# Design review: a minibinder against a PhnB-like protein

The starting design was a helical minibinder of 76 residues, set against a PhnB-like domain-containing protein from Rhodobacterales.

Target sequence: MPIPYLHFQGHCAEALALYADIFGATDLQLMRYADAPDVDDTLRDPTRIIHGQLTLPDGVLMASDYPPGMTGDPQAAVSIMQVTDTLAEGRRIFAALAAGGAVVQDFGSTSFSRGFGMLRDRYGTHWMISVAAEDPLDATADA

Starting binder sequence: MEIDELMDEVREHLNFNEEGLRIGIRILSSYLKDSIEEKEFGDLSEEEYERLSRDSELAYEARNVVVAELFEMRRR

Predicted starting complex, target first:
Amino acid sequence: MPIPYLHFQGHCAEALALYADIFGATDLQLMRYADAPDVDDTLRDPTRIIHGQLTLPDGVLMASDYPPGMTGDPQAAVSIMQVTDTLAEGRRIFAALAAGGAVVQDFGSTSFSRGFGMLRDRYGTHWMISVAAEDPLDATADA
Amino acid sequence: MEIDELMDEVREHLNFNEEGLRIGIRILSSYLKDSIEEKEFGDLSEEEYERLSRDSELAYEARNVVVAELFEMRRR
């Protein structure tokens, strides 16, 4: 099972905490550079995360911050896609992730989804939020 | 230190116990510290800067693997 590994420039703890809240994490573990074993003292930044791990009902995300003084490449050509069962859940997640970030495609109906949107969150992570197709039998029963 | 020599030294100590993993973290952390200083204060050509940047990314990624393994070992 692939595990996404995210690289941040100082906001790993805040990003993972936000994702934990939005997606209902079952566990969130954070180790700061300041608390890590055998790390050089000049790297012991009190806020940067040397290892972060977010356990979701359906997967795991790992992340870290680059050490202080090192700059990594920004996220490019990758998005994390979250599928939701309902429009309401999709709107909630999209709005929560988009806060403080940039909307790339506003959440709405498309030819392929009854709810779809694209955004870059305030920590630089790219997201696509898509609502699963309704069961045709359920849709016809409601009509 | 050359990146290949660094990785060989790390491999000497990786034996899947906590002590070995911690030694690996120390070696890689020291490399990253030295690399950060060299890129900031060193008199590097463009080629040397780019090579050090690639090697630093490798060391950072290797450190992430070792830290993740240590974390998993302590959880067990």
């Amino acid at each position: 099972m692939p595990i996404p590994y995210l690289h941040f420039q100082g906001h790993c703890a805040e990003a993972l905490a936000l994702y934990a809240d939005i997606f209902g994490a079952t566990d969130l573990q954070l180790m700061r550079y300041a608390d890590a074993p055998d790390v050089d003292d000049t790297l012991r930044d009190p806020t940067r995360i040397i290892h972060g791990q977010l356990t979701l009902p359906d997967g795991v995300l790992m992340a870290s911050d680059y050490p202080p003084g090192m700059t990594g490449d920004p996220q490019a050509a990758v998005s994390i896609m979250q599928v939701t069962d309902t429009l309401a859940e999709g709107r909630r997640i999209f709005a929560a992730l988009a806060a403080g970030g940039a909307v790339v495609q506003d959440f709405g109906s498309t030819s392929f989804s009854r709810g779809f949107g694209m955004l870059r969150d305030r920590y630089g992570t790219h997201w696509m939020i898509s609502v699963a197709a309704e069961d045709p039998l359920d849709a016809t029963a409601d009509a | 230190m050359e990146i290949d020599e660094l990785m060989d030294e790390v491999r000497e100590h990786l034996n899947f116990n906590e002590e070995g993993l911690r030694i690996g973290i120390r070696i890689l952390s020291s490399y990253l510290k030295d690399s950060i200083e060299e890129k900031e204060f060193g008199d590097l050509s463009e080629e040397e800067y780019e090579r050090l940047s690639r090697d630093s990314e490798l060391a950072y990624e290797a450190r992430n693997v070792v830290v993740a393994e240590l974390f998993e070992m302590r959880r067990r």

All structures and outcomes here were computed, and none was measured.

Binder helix 2 ran along a target loop, with R22, I25, R26, S29 and K33 meeting the target's stretch from P37 to T42, and I36 reaching another target loop around M70. Binder helix 3 crossed the target's strands. Its E57 and Y60 lay against target Y66, its R63 and V67 against target I50, its N64 against target Y5, and its F71 against target H51 and nearby residues.

## Around target I50 and H51

The first round made the substitution R63L in helix 3. The binder's arginine had hydrogen-bonded to target Y33 and rested against both that ring and target I50. Scoring R63L suggested better binding to the target, and it was carried forward.

The leucine kept only the I50 contact, while binder I25 gained contacts with target P37 and V39, and binder S29 with target D40. A compact hydrophobic side chain may have suited I50 better than a long charged one and let helix 2 settle closer.

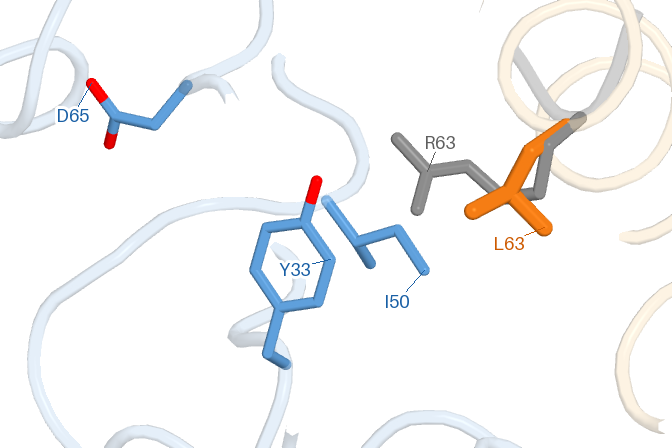
Binder R63L beside target Y33, I50 and D65, with the old side chain gray, the new one orange and target residues blue. These views use one predicted model apiece and draw its polar contacts as dashes; some don't hold up in repeat predictions, and the text doesn't count them.

Round 2 tried V67A, a turn further along, where the valine had touched target I50 and H51. The variant showed about the same predicted binding and was not kept. The alanine reached I50 alone, and binder I25 lost touch with target P37. The valine's extra bulk apparently contributed little.

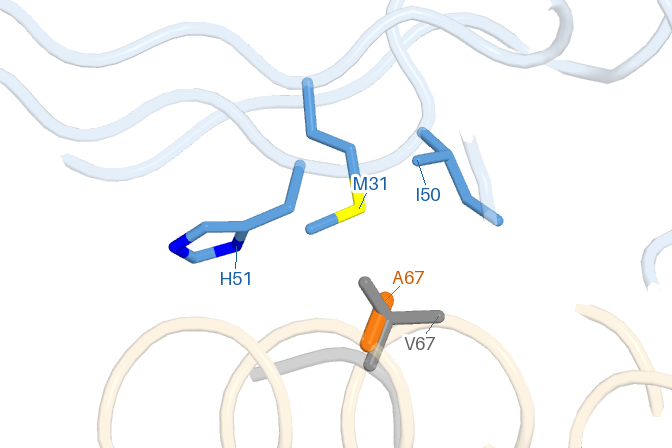
Binder V67A with target M31, I50 and H51.

Round 3 combined R22K and F71I. Binder R22 had lain against target P37 and formed a salt bridge with D38, while F71 had met target Q29, H51 and Q53. Adding the pair was predicted to make binding no different, so neither was retained.

The lysine stayed against P37 and D38 without the salt bridge, and the isoleucine met target M31 and H51. Binder A68 also reached H51, while binder N64 lost its hydrogen bond to target Y5. These shifts may have been minor or may have offset one another.

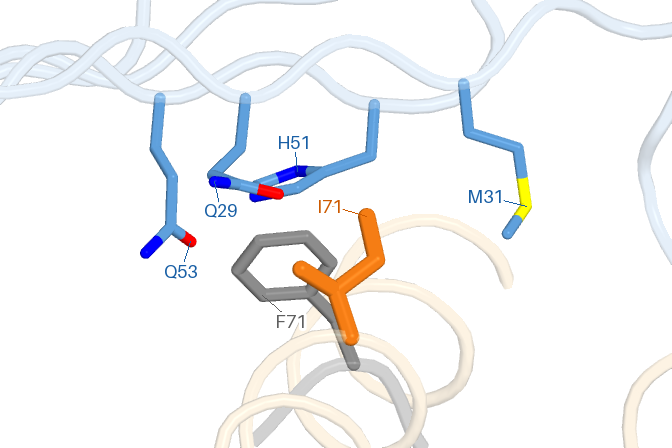
Binder F71I with target Q29, M31, H51 and Q53.

## Helix 2 and the strand-facing side of helix 3

Round 4 introduced L21Y in helix 2, where the leucine had made no lasting contact with the target. The binder bearing it was modelled to engage the target about as tightly as the best design so far, and it was set aside. The tyrosine found no steady partner either, which probably explains the result.

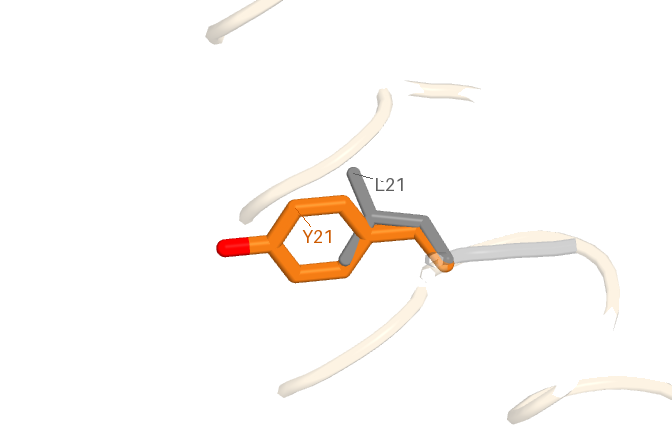
Binder L21Y, with no target residue near enough to draw.

Round 5 paired S29D with F71K. Binder S29 had nestled against target V39 and D40, hydrogen-bonding to the D40 backbone, and F71 had covered target Q29, H51 and Q53. Together the substitutions greatly weakened predicted binding and were dropped.

The variant could not be placed reliably on the target, so its contacts were unknown. An aspartate might have been repelled by the acidic loop, and it lacks serine's ability to donate a side-chain hydrogen bond. A lysine might have put charge where a nonpolar group was preferred. Either or both could have been responsible.

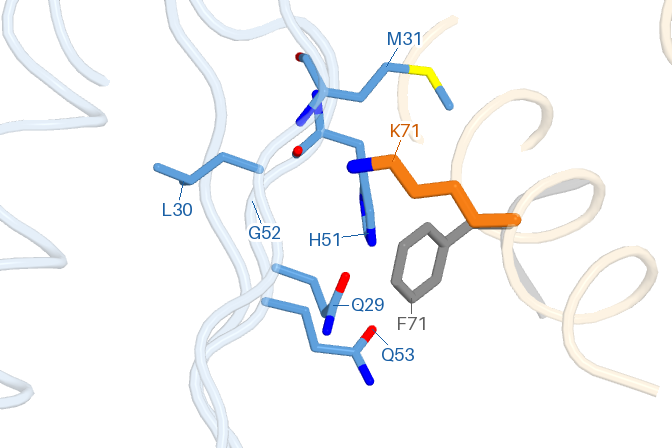
Binder F71K, laid onto the earlier design's pose, with target Q29, L30, M31, H51, G52 and Q53.

Round 6 made R22N and Y60F. Binder R22 had contacted target P37 and paired with D38. Binder Y60 had hydrogen-bonded to target H7 and S64 and sat among target H7, D65, Y66, P67 and M70. Computed affinity was similar to that of the best design so far, which stayed in place.

The phenylalanine preserved the ring's contacts without its hydrogen bonds, and the asparagine touched P37 and D38 without a salt bridge. Binder N64 gained a hydrogen bond to target H7, and binder F71 traded target Q53 for M31. The ring at position 60 seemed to matter more than its hydroxyl, though the new bond may have compensated.

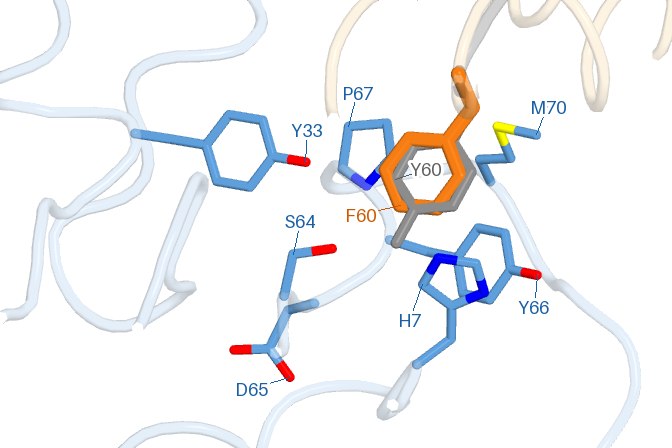
Binder Y60F among target H7, S64, D65, Y66, P67 and M70.

## Along helix 3

Round 7 tested R74M, replacing an arginine that had only grazed target P37. Scoring suggested essentially unchanged binding, and the arginine stayed. The methionine made no persistent contact, consistent with a position on the margin of the interface.

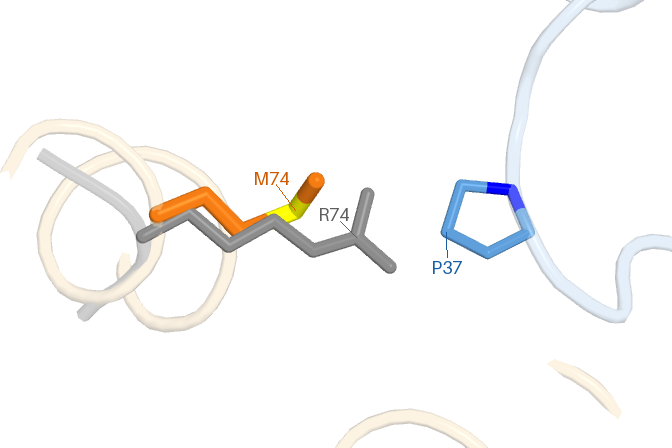
Binder R74M near target P37.

Round 8 brought in E61K and F71M. Binder E61 had had no regular partner on the target, whereas F71 had leaned on target Q29, H51 and Q53. The variant showed better predicted binding, and both substitutions joined R63L in the best design so far.

The lysine reached target H7, and the methionine lay across target Q29, L30, M31 and H51. Binder A68 gained contact with target H51, and binder R75 with target Q29. Binder N64 exchanged its hydrogen bond to target Y5 for one to the backbone of target I50. A flexible methionine may have followed the strand surface better than a rigid ring, but the lysine could also have helped, and neither was tested alone.

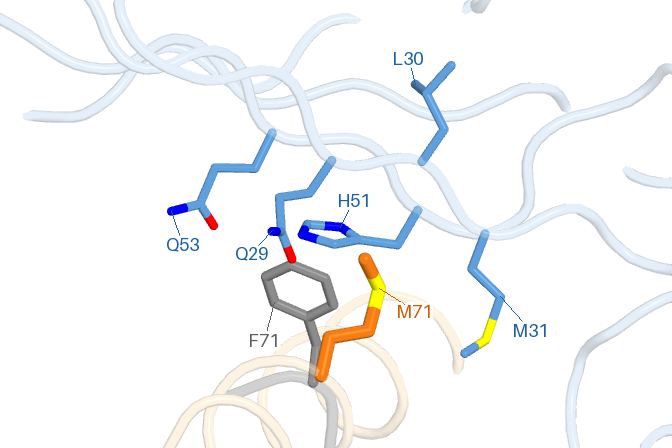
Binder F71M with target Q29, L30, M31, H51 and Q53.

## The acidic loop at target D38 and D40

Round 9 made K33R in helix 2, where the lysine had lain against target D40 and T42. Adding it was expected to leave binding much the same, and it was not adopted. The arginine kept both contacts and formed a salt bridge with D40, while binder L32 reached target L43. Ion pairs often return little where water competes for the charges, which may have applied here.

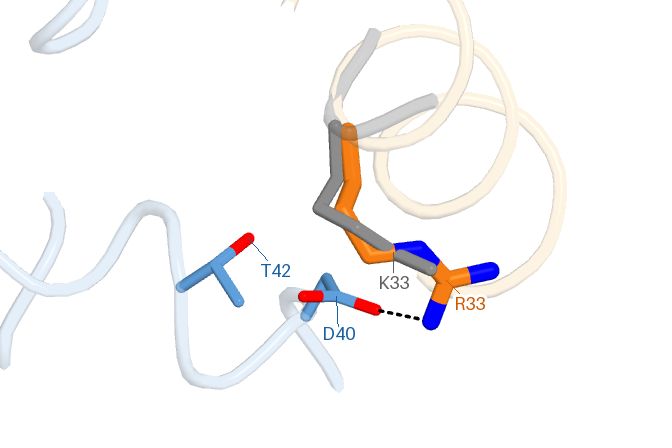
Binder K33R with target D40 and T42.

Round 10 tried R26K, at an arginine that had just brushed target D38. The binder bearing it was predicted to hold the target about as tightly as the best design so far, so R26 remained. The lysine's contact with D38 was equally faint, suggesting that little depended on which basic residue sat there.

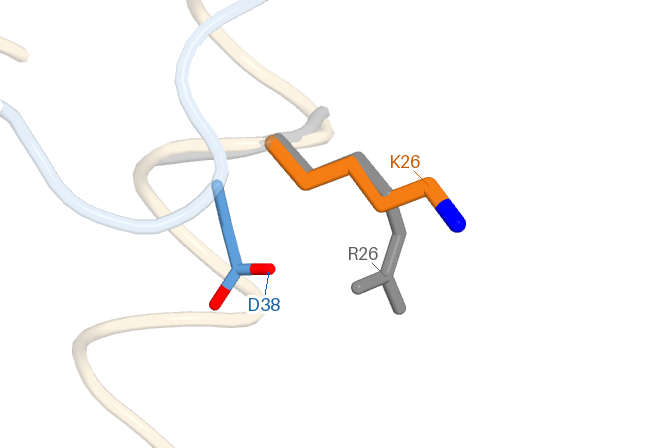
Binder R26K near target D38.

Round 11 took R22K on its own, replacing the arginine that touched target P37 and was salt-bridged to D38. The substitution had no clear effect on modelled binding and was left out. The lysine touched both residues but lost the bridge. Together with rounds 3 and 6, this implied that the bridge was dispensable.

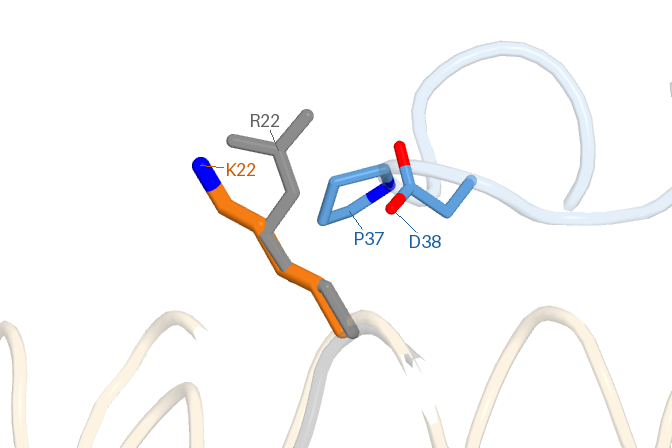
Binder R22K with target P37 and D38.

## The strands from target Y5 across to D27

Round 12 combined N64V and A68Q in helix 3. Binder N64 had touched target Y5 and hydrogen-bonded to target S64 and the I50 backbone, while A68 had rested on target H51. Predicted affinity was similar to that of the best design so far, and the pair went no further.

The valine met target Y5 and S64 without hydrogen bonds, and the glutamine spanned target H51 and M62. Binder I25 lost target P37, and binder R75 lost its salt bridge to target D27. Added surface contact may have balanced the lost polar interactions.

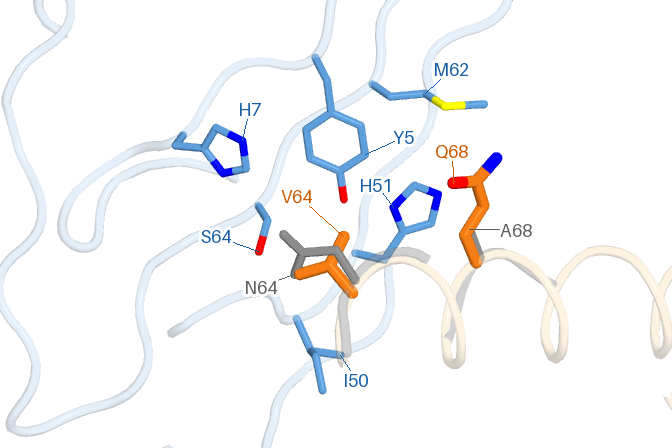
Binder N64V and A68Q with target Y5, H7, I50, H51, M62 and S64.

Round 13 made R75N near the binder's C-terminus, where the arginine had paired with target D27 and touched target Q29. Scoring pointed to unchanged binding, and R75 was retained. The asparagine instead hydrogen-bonded to Q29, perhaps a fair exchange for a peripheral salt bridge.

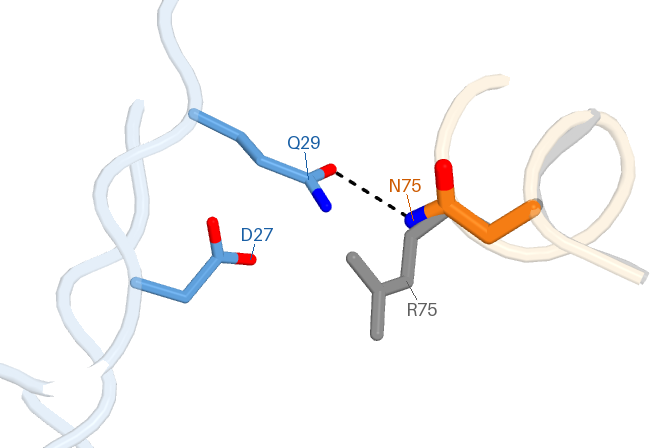
Binder R75N with target D27 and Q29.

Round 14 repeated V67A, now alongside binder K61 and M71, with the valine still against target I50 and H51. The variant again showed about the same computed binding and was not kept. The alanine held I50 and lost H51, while binder L70 gained target M31. The valine's reach to H51 thus appeared unnecessary in both backgrounds.

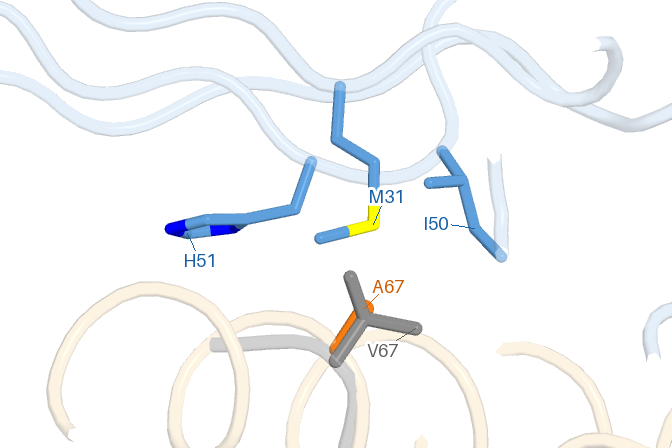
Binder V67A beside target M31, I50 and H51.

## The flanks of the interface

Round 15 paired S56Y with M71Y. Binder S56 had touched target M70, and binder M71 had stretched over target Q29, L30, M31 and H51. Adding the tyrosines was predicted to make binding weaker, and they were discarded.

Binder Y56 still touched target M70, but Y71 gave up target L30 and M31 for Q53, as in the original phenylalanine's arrangement. Binder N64 switched its hydrogen bond from target I50 back to Y5, binder A68 left target H51, and binder R75 lost its bridge to target D27. This reversal suggested that a ring at position 71 seated helix 3 less well, although S56Y could not be excluded as a cause.

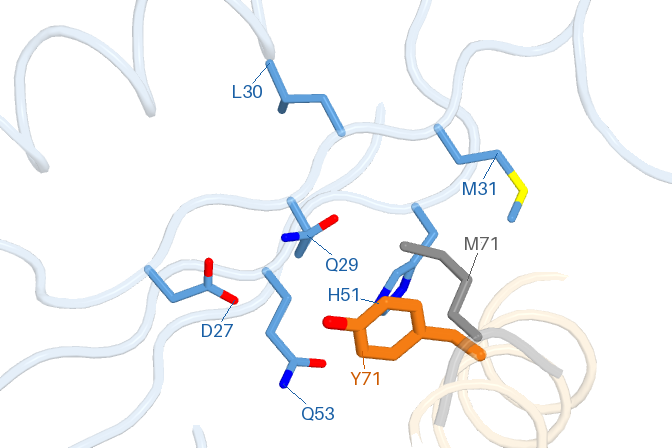
Binder M71Y with target D27, Q29, L30, M31, H51 and Q53.

Round 16 made K33R and F41Y in helix 2. The lysine had contacted target D40 and T42, and the phenylalanine had had no stable target contact. The binder bearing both was modelled to engage about as tightly as the best design so far, and neither was taken up. The arginine again bridged to D40, binder L32 again met target L43, and the tyrosine found no lasting partner. As in round 9, the extra contacts seemed to add little.

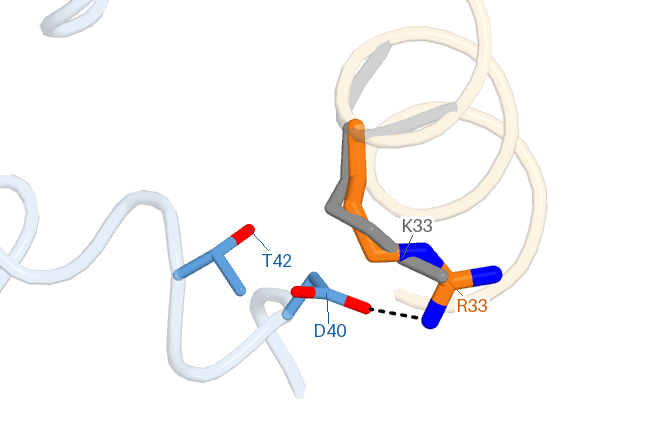
Binder K33R beside target D40 and T42.

## The whole interface

The best design overall carried R63L, E61K and F71M. Its predicted binding was far better than that of the starting design, and its interface was modelled with confidence.

Final binder sequence: MEIDELMDEVREHLNFNEEGLRIGIRILSSYLKDSIEEKEFGDLSEEEYERLSRDSELAYKALNVVVAELMEMRRR

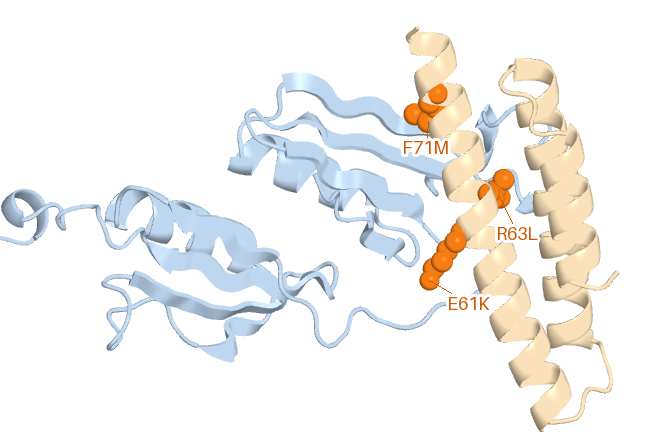
The final complex, with the target pale blue, the binder pale orange and the side chains that differ from the start as orange spheres.

On helix 3, the predictions favored nonpolar, nonaromatic side chains over the target's I50 and H51 region. Leucine at binder position 63 was the only gain traced to a single substitution. Methionine at 71, reaching target L30 and M31, was favored together with lysine at 61. At binder position 60, either tyrosine or phenylalanine filled the broad site between target H7 and M70, while valine or alanine sufficed at 67.

On helix 2, the favored design held the target's acidic loop with hydrophobic I25 and a small hydrogen-bonding S29. Making or breaking salt bridges at binder positions 22, 33 and 75 mattered little, as did the substitutions at 21, 26, 41 and 74. The predictions argued against aspartate at 29 with lysine at 71 most strongly, and also against tyrosines at 56 and 71 together.